Engineer: The target is an aminoglycoside phosphotransferase. The site spans a helix, nearby strands and adjoining loops, and the binder is an antibody Fv.

Target sequence: MVTDTELIARAALAYLRTVGAAEPDLTRSRVVTGPTGTRYAALASSSGVPLIVYRFDPSGGQLRALKGVPEPVRSAYAAPDTAAA

Starting design: VH: EVQLVQSGAEVKKPGASVKVSCKASGYTFDDYVIHWVRQAPGQGLEWIGGIYAVNDNTKYRQKFQGRVTMTADTSTSTVYMELSSLRSEDTAVYYCARLNIAGPSVPNWRMSIVWGQGTLVTVSS VL: DVQVTQSPSSLSASVGDRVTITCRSSQSLKNKFGFNFLSWYLHKPGKAPQLLIYEVSNRASGVPDRFSGSGSGTDFTLTISSLQPEDFATYYCMQETFPPYTFGQGTKVEIK

Computed backbone of the complex, before any changes:
Amino acid sequence: MVTDTELIARAALAYLRTVGAAEPDLTRSRVVTGPTGTRYAALASSSGVPLIVYRFDPSGGQLRALKGVPEPVRSAYAAPDTAAA
Amino acid sequence: EVQLVQSGAEVKKPGASVKVSCKASGYTFDDYVIHWVRQAPGQGLEWIGGIYAVNDNTKYRQKFQGRVTMTADTSTSTVYMELSSLRSEDTAVYYCARLNIAGPSVPNWRMSIVWGQGTLVTVSS
Amino acid sequence: DVQVTQSPSSLSASVGDRVTITCRSSQSLKNKFGFNFLSWYLHKPGKAPQLLIYEVSNRASGVPDRFSGSGSGTDFTLTISSLQPEDFATYYCMQETFPPYTFGQGTKVEIK
Repeated sequence: MVTDTELIARAALAYLRTVGAAEPDLTRSRVVTGPTGTRYAALASSSGVPLIVYRFDPSGGQLRALKGVPEPVRSAYAAPDTAAA
Repeated sequence: EVQLVQSGAEVKKPGASVKVSCKASGYTFDDYVIHWVRQAPGQGLEWIGGIYAVNDNTKYRQKFQGRVTMTADTSTSTVYMELSSLRSEDTAVYYCARLNIAGPSVPNWRMSIVWGQGTLVTVSS
Repeated sequence: DVQVTQSPSSLSASVGDRVTITCRSSQSLKNKFGFNFLSWYLHKPGKAPQLLIYEVSNRASGVPDRFSGSGSGTDFTLTISSLQPEDFATYYCMQETFPPYTFGQGTKVEIK
């Protein structure tokens, strides 16, 4: 079972190897689980804004970079108390 | 399968530019970084830079900064590397290569790397 | 820039020999998450480089188990437990932890 910590670490590595103009803030980055159980690794800036989101595919053990922010992640980052934490 | 097919050999004069293409097939193109590596005659492998097609983010080795430009055309799944102000020491075989950045598999995380066939660029007076 | 230096630059060996090639980095390749992005490639003239080992010790798909990698931080080793005729080539380590990514100068393995 891949832990949330491992998913975030692996997503951060992928981001820094491909895109990484700004280093993600690991305290603001987190795994968000959608309503069907799909896990997303969301990498966020120090201001709490998603930089990039990866979808975890457990069948292949892969992270897939998404072009946008999926609804479960958008909702998780839109909540004022969650974003302030 | 996964393939990277490069454009054909080029002969150029000093001061000219060359643009080498690398067409990808068999995978989701914009999930991966395409890297460029060259080998001059009698020399080792040298990383030039890389491009992530999602947002055209590039990283170049400092010695090529200002002379190299990498671009991507996602509609054709093609990456280009342009090297300007060519010198005789730029004579080399140029390779494109794909790194697998689409997540690691657990517990035996695999890295899938595919190389193009290489493009000989000859710079001579 | 992170420099990686291989040793030896060349060696002569016979089929069946155990071969060890080392790669030393000018700084630790362990990133803040504990990963060392050090790969080993085999390269023969006229062919594209072939990945043998990634992330220090993981064999790439289709690579025989006579190839193994080890190390951490600054010191890394590629071992070929029993050299085969197809293994005569030049071997490169490559660090991918810190851009610009860099290759070692290569180790040519020749038949004795």

Analyst: Every structure and outcome here is a computed view of the interface, with no laboratory measurement behind it. HC and LC mark the binder's heavy and light chains, each numbered sequentially. The starting design, our first running best, has no reliably predicted pose.

Engineer: What happens with HC K59F in CDR-H2 and HC G103S in CDR-H3?

Analyst: That design ranks worse, so the start remains the running best. A charge gives way to an aromatic ring and a glycine gains a side chain, but neither design is placed firmly enough for contacts to explain the drop.

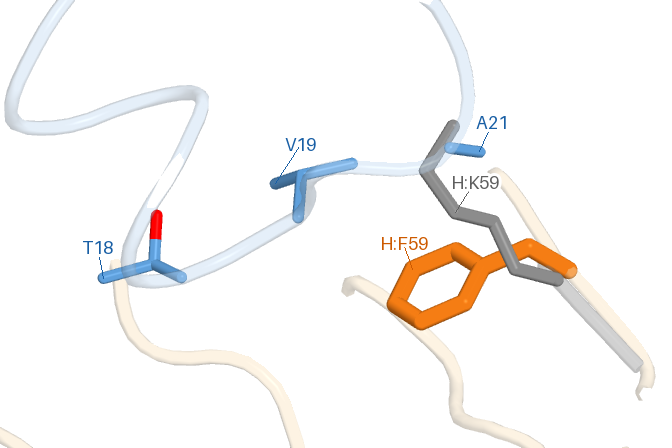
HC K59F near target T18, V19 and A21, with the old binder laid onto the new pose, the old side chain gray, the new one orange and target residues blue. In every panel, a dashed line is a polar contact in that particular model; the discussion ignores those that don't recur across predictions.

Engineer: And HC V54L in CDR-H2 with LC K32I in CDR-L1?

Analyst: The pair is predicted to bind better and becomes the running best. A credible pose emerges, with HC L54 against target A65, L66 and K67, and LC I32 against target L16 and L26. Isoleucine plausibly suits those leucines better than a charged lysine, and leucine reaches farther than valine, though either substitution could be responsible.

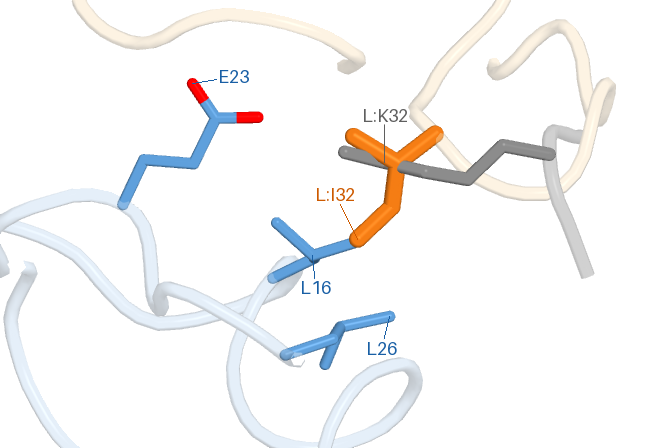
LC K32I beside target L16, E23 and L26.

Engineer: How about HC I101L in CDR-H3 with LC F37V in CDR-L1?

Analyst: Predicted affinity falls sharply. HC I101 only grazes target R17, whereas LC F37 rests on target L13 and R17, and the variant has no dependable pose. Shrinking the ring to valine may remove support from the helix, but that effect is not isolated.

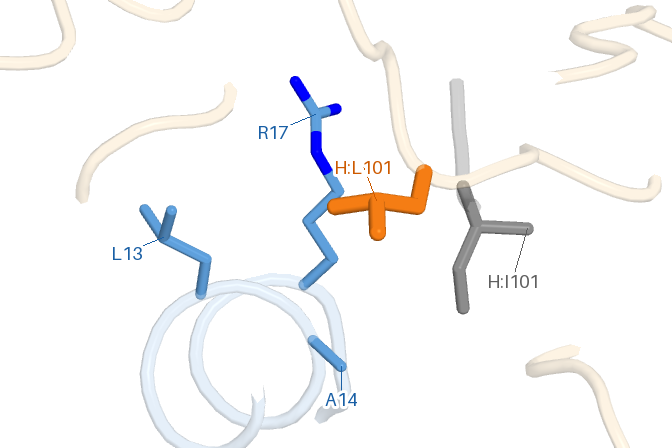
HC I101L near target L13, A14 and R17, with the variant laid onto the earlier design's pose.

Engineer: What do HC Y52T and HC T58S do in CDR-H2?

Analyst: They are expected to hurt. In the running best, HC Y52 lies against target T18 and I52, while HC T58 brushes target V19 and G20. With both side chains smaller, the pose becomes uncertain, perhaps because threonine cannot fill the ring's space.

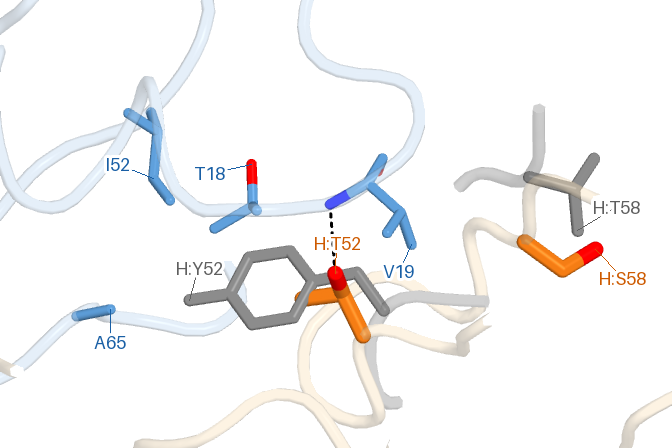
HC Y52T and HC T58S with target T18, V19, I52 and A65.

Engineer: Suppose HC Y52I comes with HC P104I in CDR-H3?

Analyst: This ranks far worse. Beforehand, HC Y52 meets target T18 and I52, and HC P104 shares a backbone hydrogen bond with target L63. Afterward, the binder cannot be placed with confidence. Losing both the aromatic ring and proline's rigidity may be too much here.

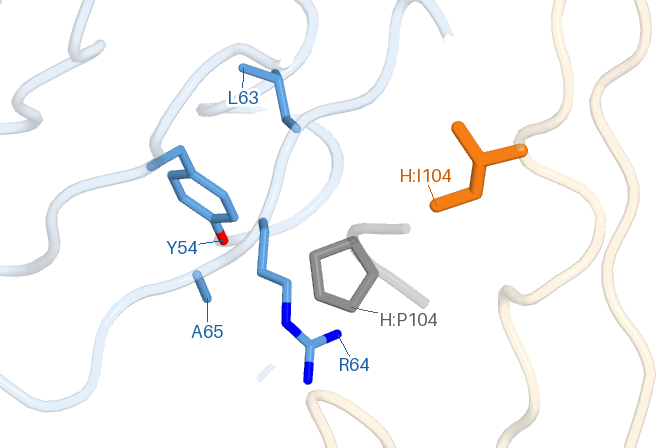
HC P104I near target Y54, L63, R64 and A65, with the variant laid onto the earlier design's pose.

Engineer: What about HC M111Y in CDR-H3 and LC F33L in CDR-L1?

Analyst: The design is superior by the score, and both substitutions carry forward. HC position 111 has no lasting target contact before or after. LC L33 keeps phenylalanine's contacts with target A12, L13 and L16 but gives up A9 and L26, while LC I32 gains target E23 and P24. The smaller leucine may let the loop settle differently, although HC Y111 could contribute indirectly.

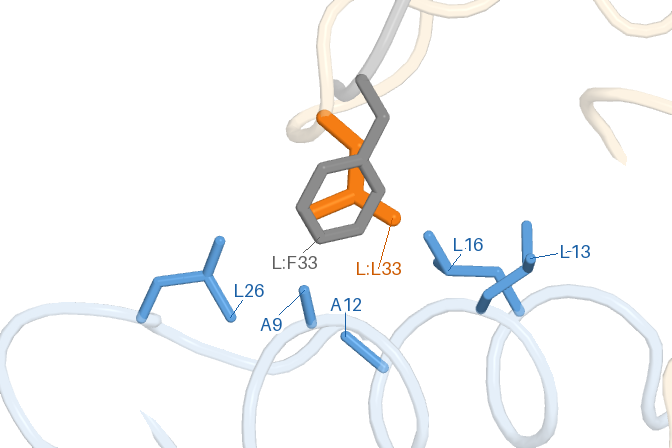
LC F33L among target A9, A12, L13, L16 and L26.

Engineer: How do HC A102E and HC P104F fare in CDR-H3?

Analyst: They rank about level with the running best, which stays. Glutamate loses alanine's faint contacts with target L13, A14 and R17. Phenylalanine skims target G61 and Q62, where proline skims Q62, L63 and R64. HC S105 also loses its backbone hydrogen bond with target L63, so the contacts do not readily explain the tie.

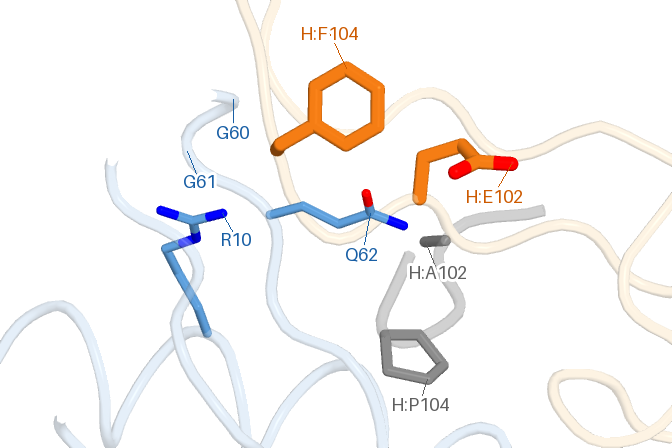
HC P104F and HC A102E with target R10, G60, G61 and Q62, the old binder laid onto the new pose.

Engineer: And HC L54Y with HC N100E in CDR-H3?

Analyst: That combination is predicted to bind much worse. HC Y54 keeps target L66 and K67, trades A65 for I52, and hydrogen bonds to the L66 backbone. HC N100 sits against target R17, which glutamate hardly reaches. An opposite charge does not guarantee a salt bridge, and the lost packing may outweigh the new bond.

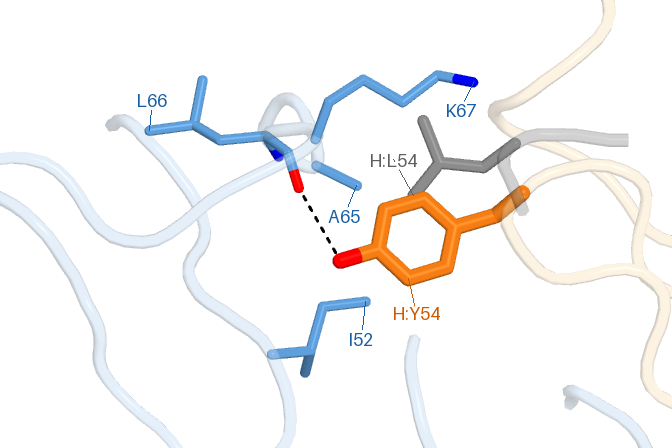
HC L54Y beside target I52, A65, L66 and K67.

Engineer: What follows from HC G50E and HC K59R in CDR-H2?

Analyst: Predicted affinity drops steeply. Target V19 lies against HC K59 and just within reach of HC G50, but the variant has no trustworthy pose. Larger charged groups may crowd this nonpolar valine, especially where glycine has no side chain at all.

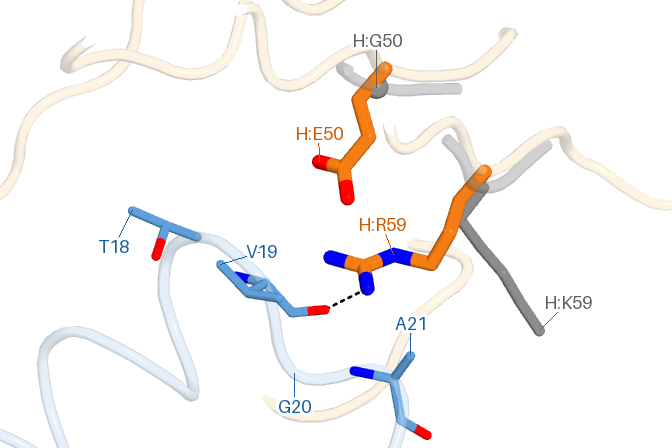
HC K59R and HC G50E near target T18, V19, G20 and A21.

Engineer: Where does HC Y52I land alongside HC S105N in CDR-H3?

Analyst: It is far inferior by the score. HC I52 contacts target T18 and V19 instead of T18 and I52. HC N105 merely grazes target R10, losing serine's backbone bond with target L63, and LC Y101 in CDR-L3 loses its hydrogen bond to the target R17 backbone. HC L99, HC V106 and LC Y101 gain packing on target R17, R10 and V19 respectively, apparently too little to compensate.

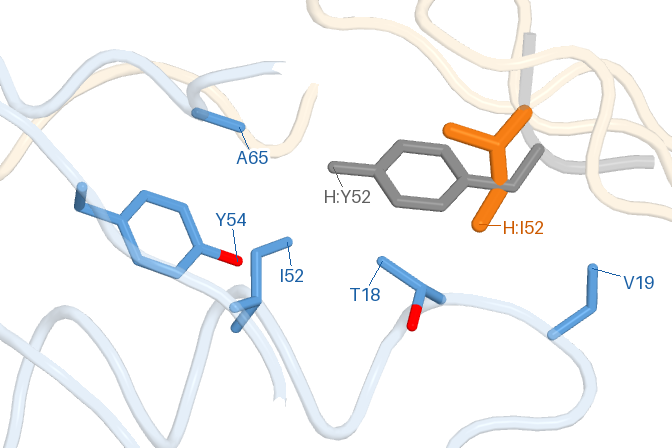
HC Y52I with target T18, V19, I52, Y54 and A65.

Engineer: What about HC Y52I and HC P104I again, on the present running best?

Analyst: The pair ranks worse. HC I52 again swaps target I52 for V19, and HC position 104 moves from the strand to target A14 and R17. HC K59 gains target G20, while LC Y101 gains target V19 and shifts its hydrogen bond from the R17 backbone to that of T18. HC V33 loses target T18, and HC S105 its bond with target L63. This suggests a less favorable seating of the interface.

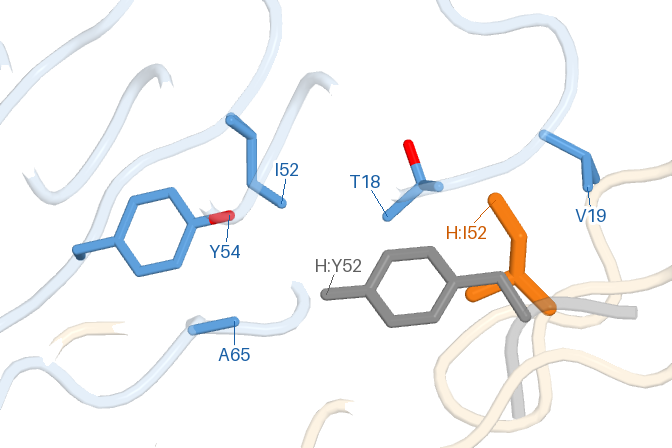
HC Y52I amid target T18, V19, I52, Y54 and A65.

Engineer: And HC Y111W with LC L33Y?

Analyst: These are expected to hurt badly. HC Y111 has no stable target contact, but LC L33 nestles against target A12, L13 and L16, and the variant's placement is unresolved. Since phenylalanine can occupy that spot, tyrosine's polar hydroxyl may be the difficulty, or the tryptophan may disturb CDR-H3.

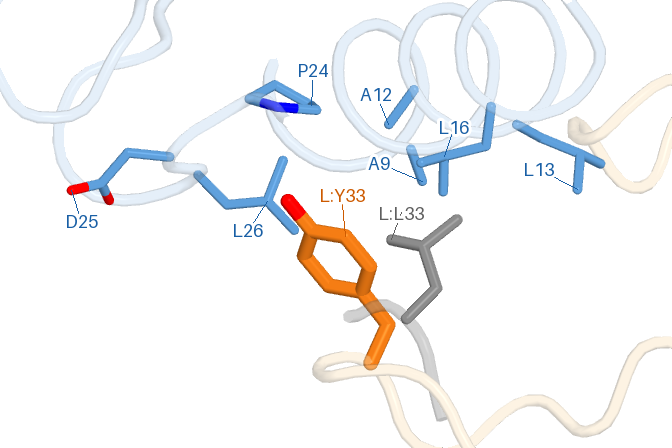
LC L33Y near target A9, A12, L13, L16, P24, D25 and L26, with the variant laid onto the earlier design's pose.

Engineer: How does HC V33Y in CDR-H1 do with HC I51V in CDR-H2?

Analyst: It is predicted to bind worse. HC Y33 keeps target T18 but loses V19, as do HC K59 and the lightly touching HC position 51. HC Y52 picks up target V19, HC N100 gains T18 and HC V106 gains A14, yet the bonds from HC S105 to target L63 and LC Y101 to target R17 disappear. The bulkier ring may displace its neighbors.

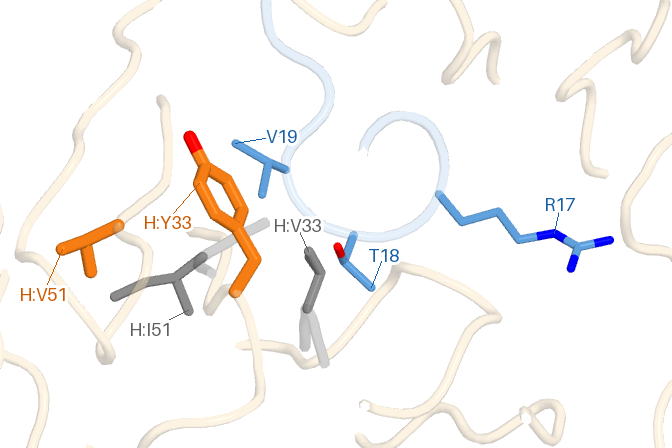
HC V33Y and HC I51V beside target R17, T18 and V19.

Engineer: What of HC L54W with LC E55T in CDR-L2?

Analyst: Predicted affinity falls. Tryptophan retains leucine's contacts and adds target I52 and a backbone hydrogen bond with K67, while HC L99 gains one with target R17. However, threonine forfeits the salt bridge from LC E55 to target R17, and HC S105 loses its bond with target L63. Those losses seem to outweigh the gains.

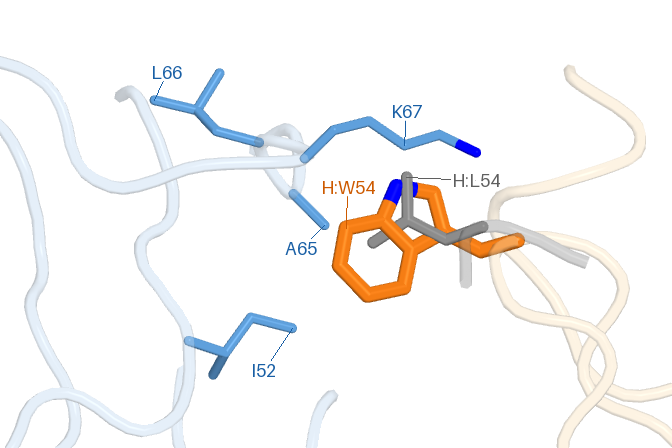
HC L54W with target I52, A65, L66 and K67.

Engineer: And HC Y52T together with HC Y111N?

Analyst: That design is inferior by the score. HC T52 keeps target T18 and hydrogen bonds to the V19 backbone, but no longer reaches target I52. LC Y101 loses its bond to target R17, and HC position 111 still lacks steady contact. A small polar residue seems a poor substitute for the ring at HC position 52, though the other substitution may matter too.

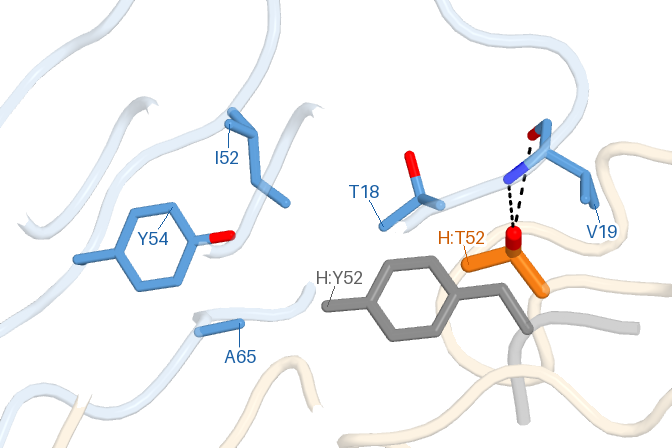
HC Y52T near target T18, V19, I52, Y54 and A65.

Engineer: What comes of HC P104V and HC W109F in CDR-H3?

Analyst: Predicted binding is essentially unchanged, so neither is kept. Valine firms up proline's light contacts with target Q62 and R64, and HC F109 reaches target R17, where tryptophan has no steady partner. HC A102 gains target T18 and a backbone hydrogen bond to target Y54, HC G103 bonds to the target A65 backbone, and HC L54 loses A65. The added contacts leave the tie unexplained.

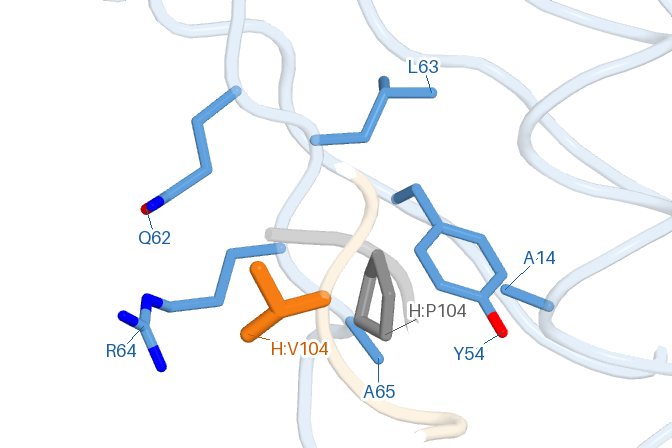
HC P104V among target A14, Y54, Q62, L63, R64 and A65.

Engineer: How about HC P104I with LC F35H in CDR-L1?

Analyst: Predicted affinity rises, making this the running best. HC I104 lightly touches target A14, Y54, L63 and R64, compared with Q62, L63 and R64 for proline. LC H35 rests on target L13 just as phenylalanine does. HC A102 gains target T18, and HC G103 pairs its backbone with target A65. The loop may fit better, but both gains also appear in the tied design with HC V104, so they cannot be the whole explanation.

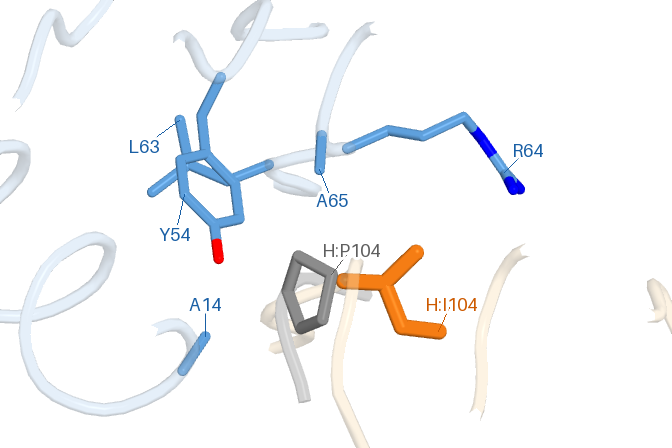
HC P104I beside target A14, Y54, L63, R64 and A65.

Engineer: Which design is best overall?

Analyst: That one, carrying HC V54L, P104I and M111Y with LC K32I, F33L and F35H. It ranks far better than the start, with moderate confidence in its predicted interface.

Final design: VH: EVQLVQSGAEVKKPGASVKVSCKASGYTFDDYVIHWVRQAPGQGLEWIGGIYALNDNTKYRQKFQGRVTMTADTSTSTVYMELSSLRSEDTAVYYCARLNIAGISVPNWRYSIVWGQGTLVTVSS VL: DVQVTQSPSSLSASVGDRVTITCRSSQSLKNILGHNFLSWYLHKPGKAPQLLIYEVSNRASGVPDRFSGSGSGTDFTLTISSLQPEDFATYYCMQETFPPYTFGQGTKVEIK

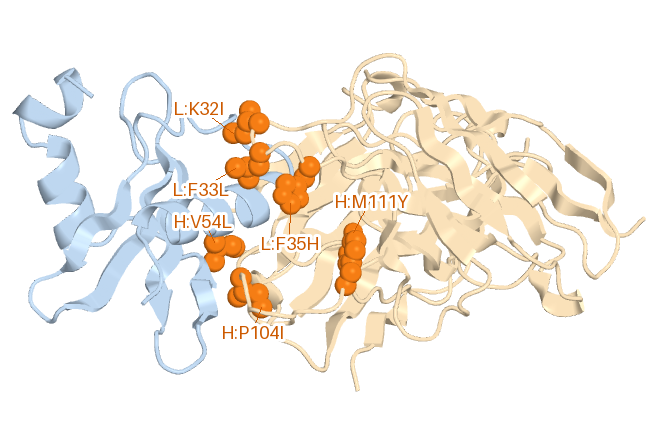
The whole final complex, with the target pale blue, the binder pale orange and side chains that differ from the start as orange spheres.

Engineer: So what does this target want from a binder?

Analyst: The substitutions come in pairs, so individual preferences are inferences. The predictions favor aliphatic LC I32 and L33 and aromatic LC F37 over the nonpolar patch around target L13 and L16. They favor surrounding target R17 with a salt bridge from LC E55 and hydrogen bonds to its backbone from HC N100 and LC Y101.

Around target T18 and V19, they prefer compact HC V33, aromatic HC Y52 and the long side chain of HC K59, with leucine at HC position 54 against target A65 to K67. HC G103 and S105 pair their backbones with target A65 and L63, while acidic HC D31 meets target R64.

They disfavor designs that replace HC Y52, shrink LC F37, remove the LC E55 charge, put tyrosine at LC position 33 or crowd target V19. Extra contacts alone do not reliably raise predicted affinity, particularly when existing hydrogen bonds are lost.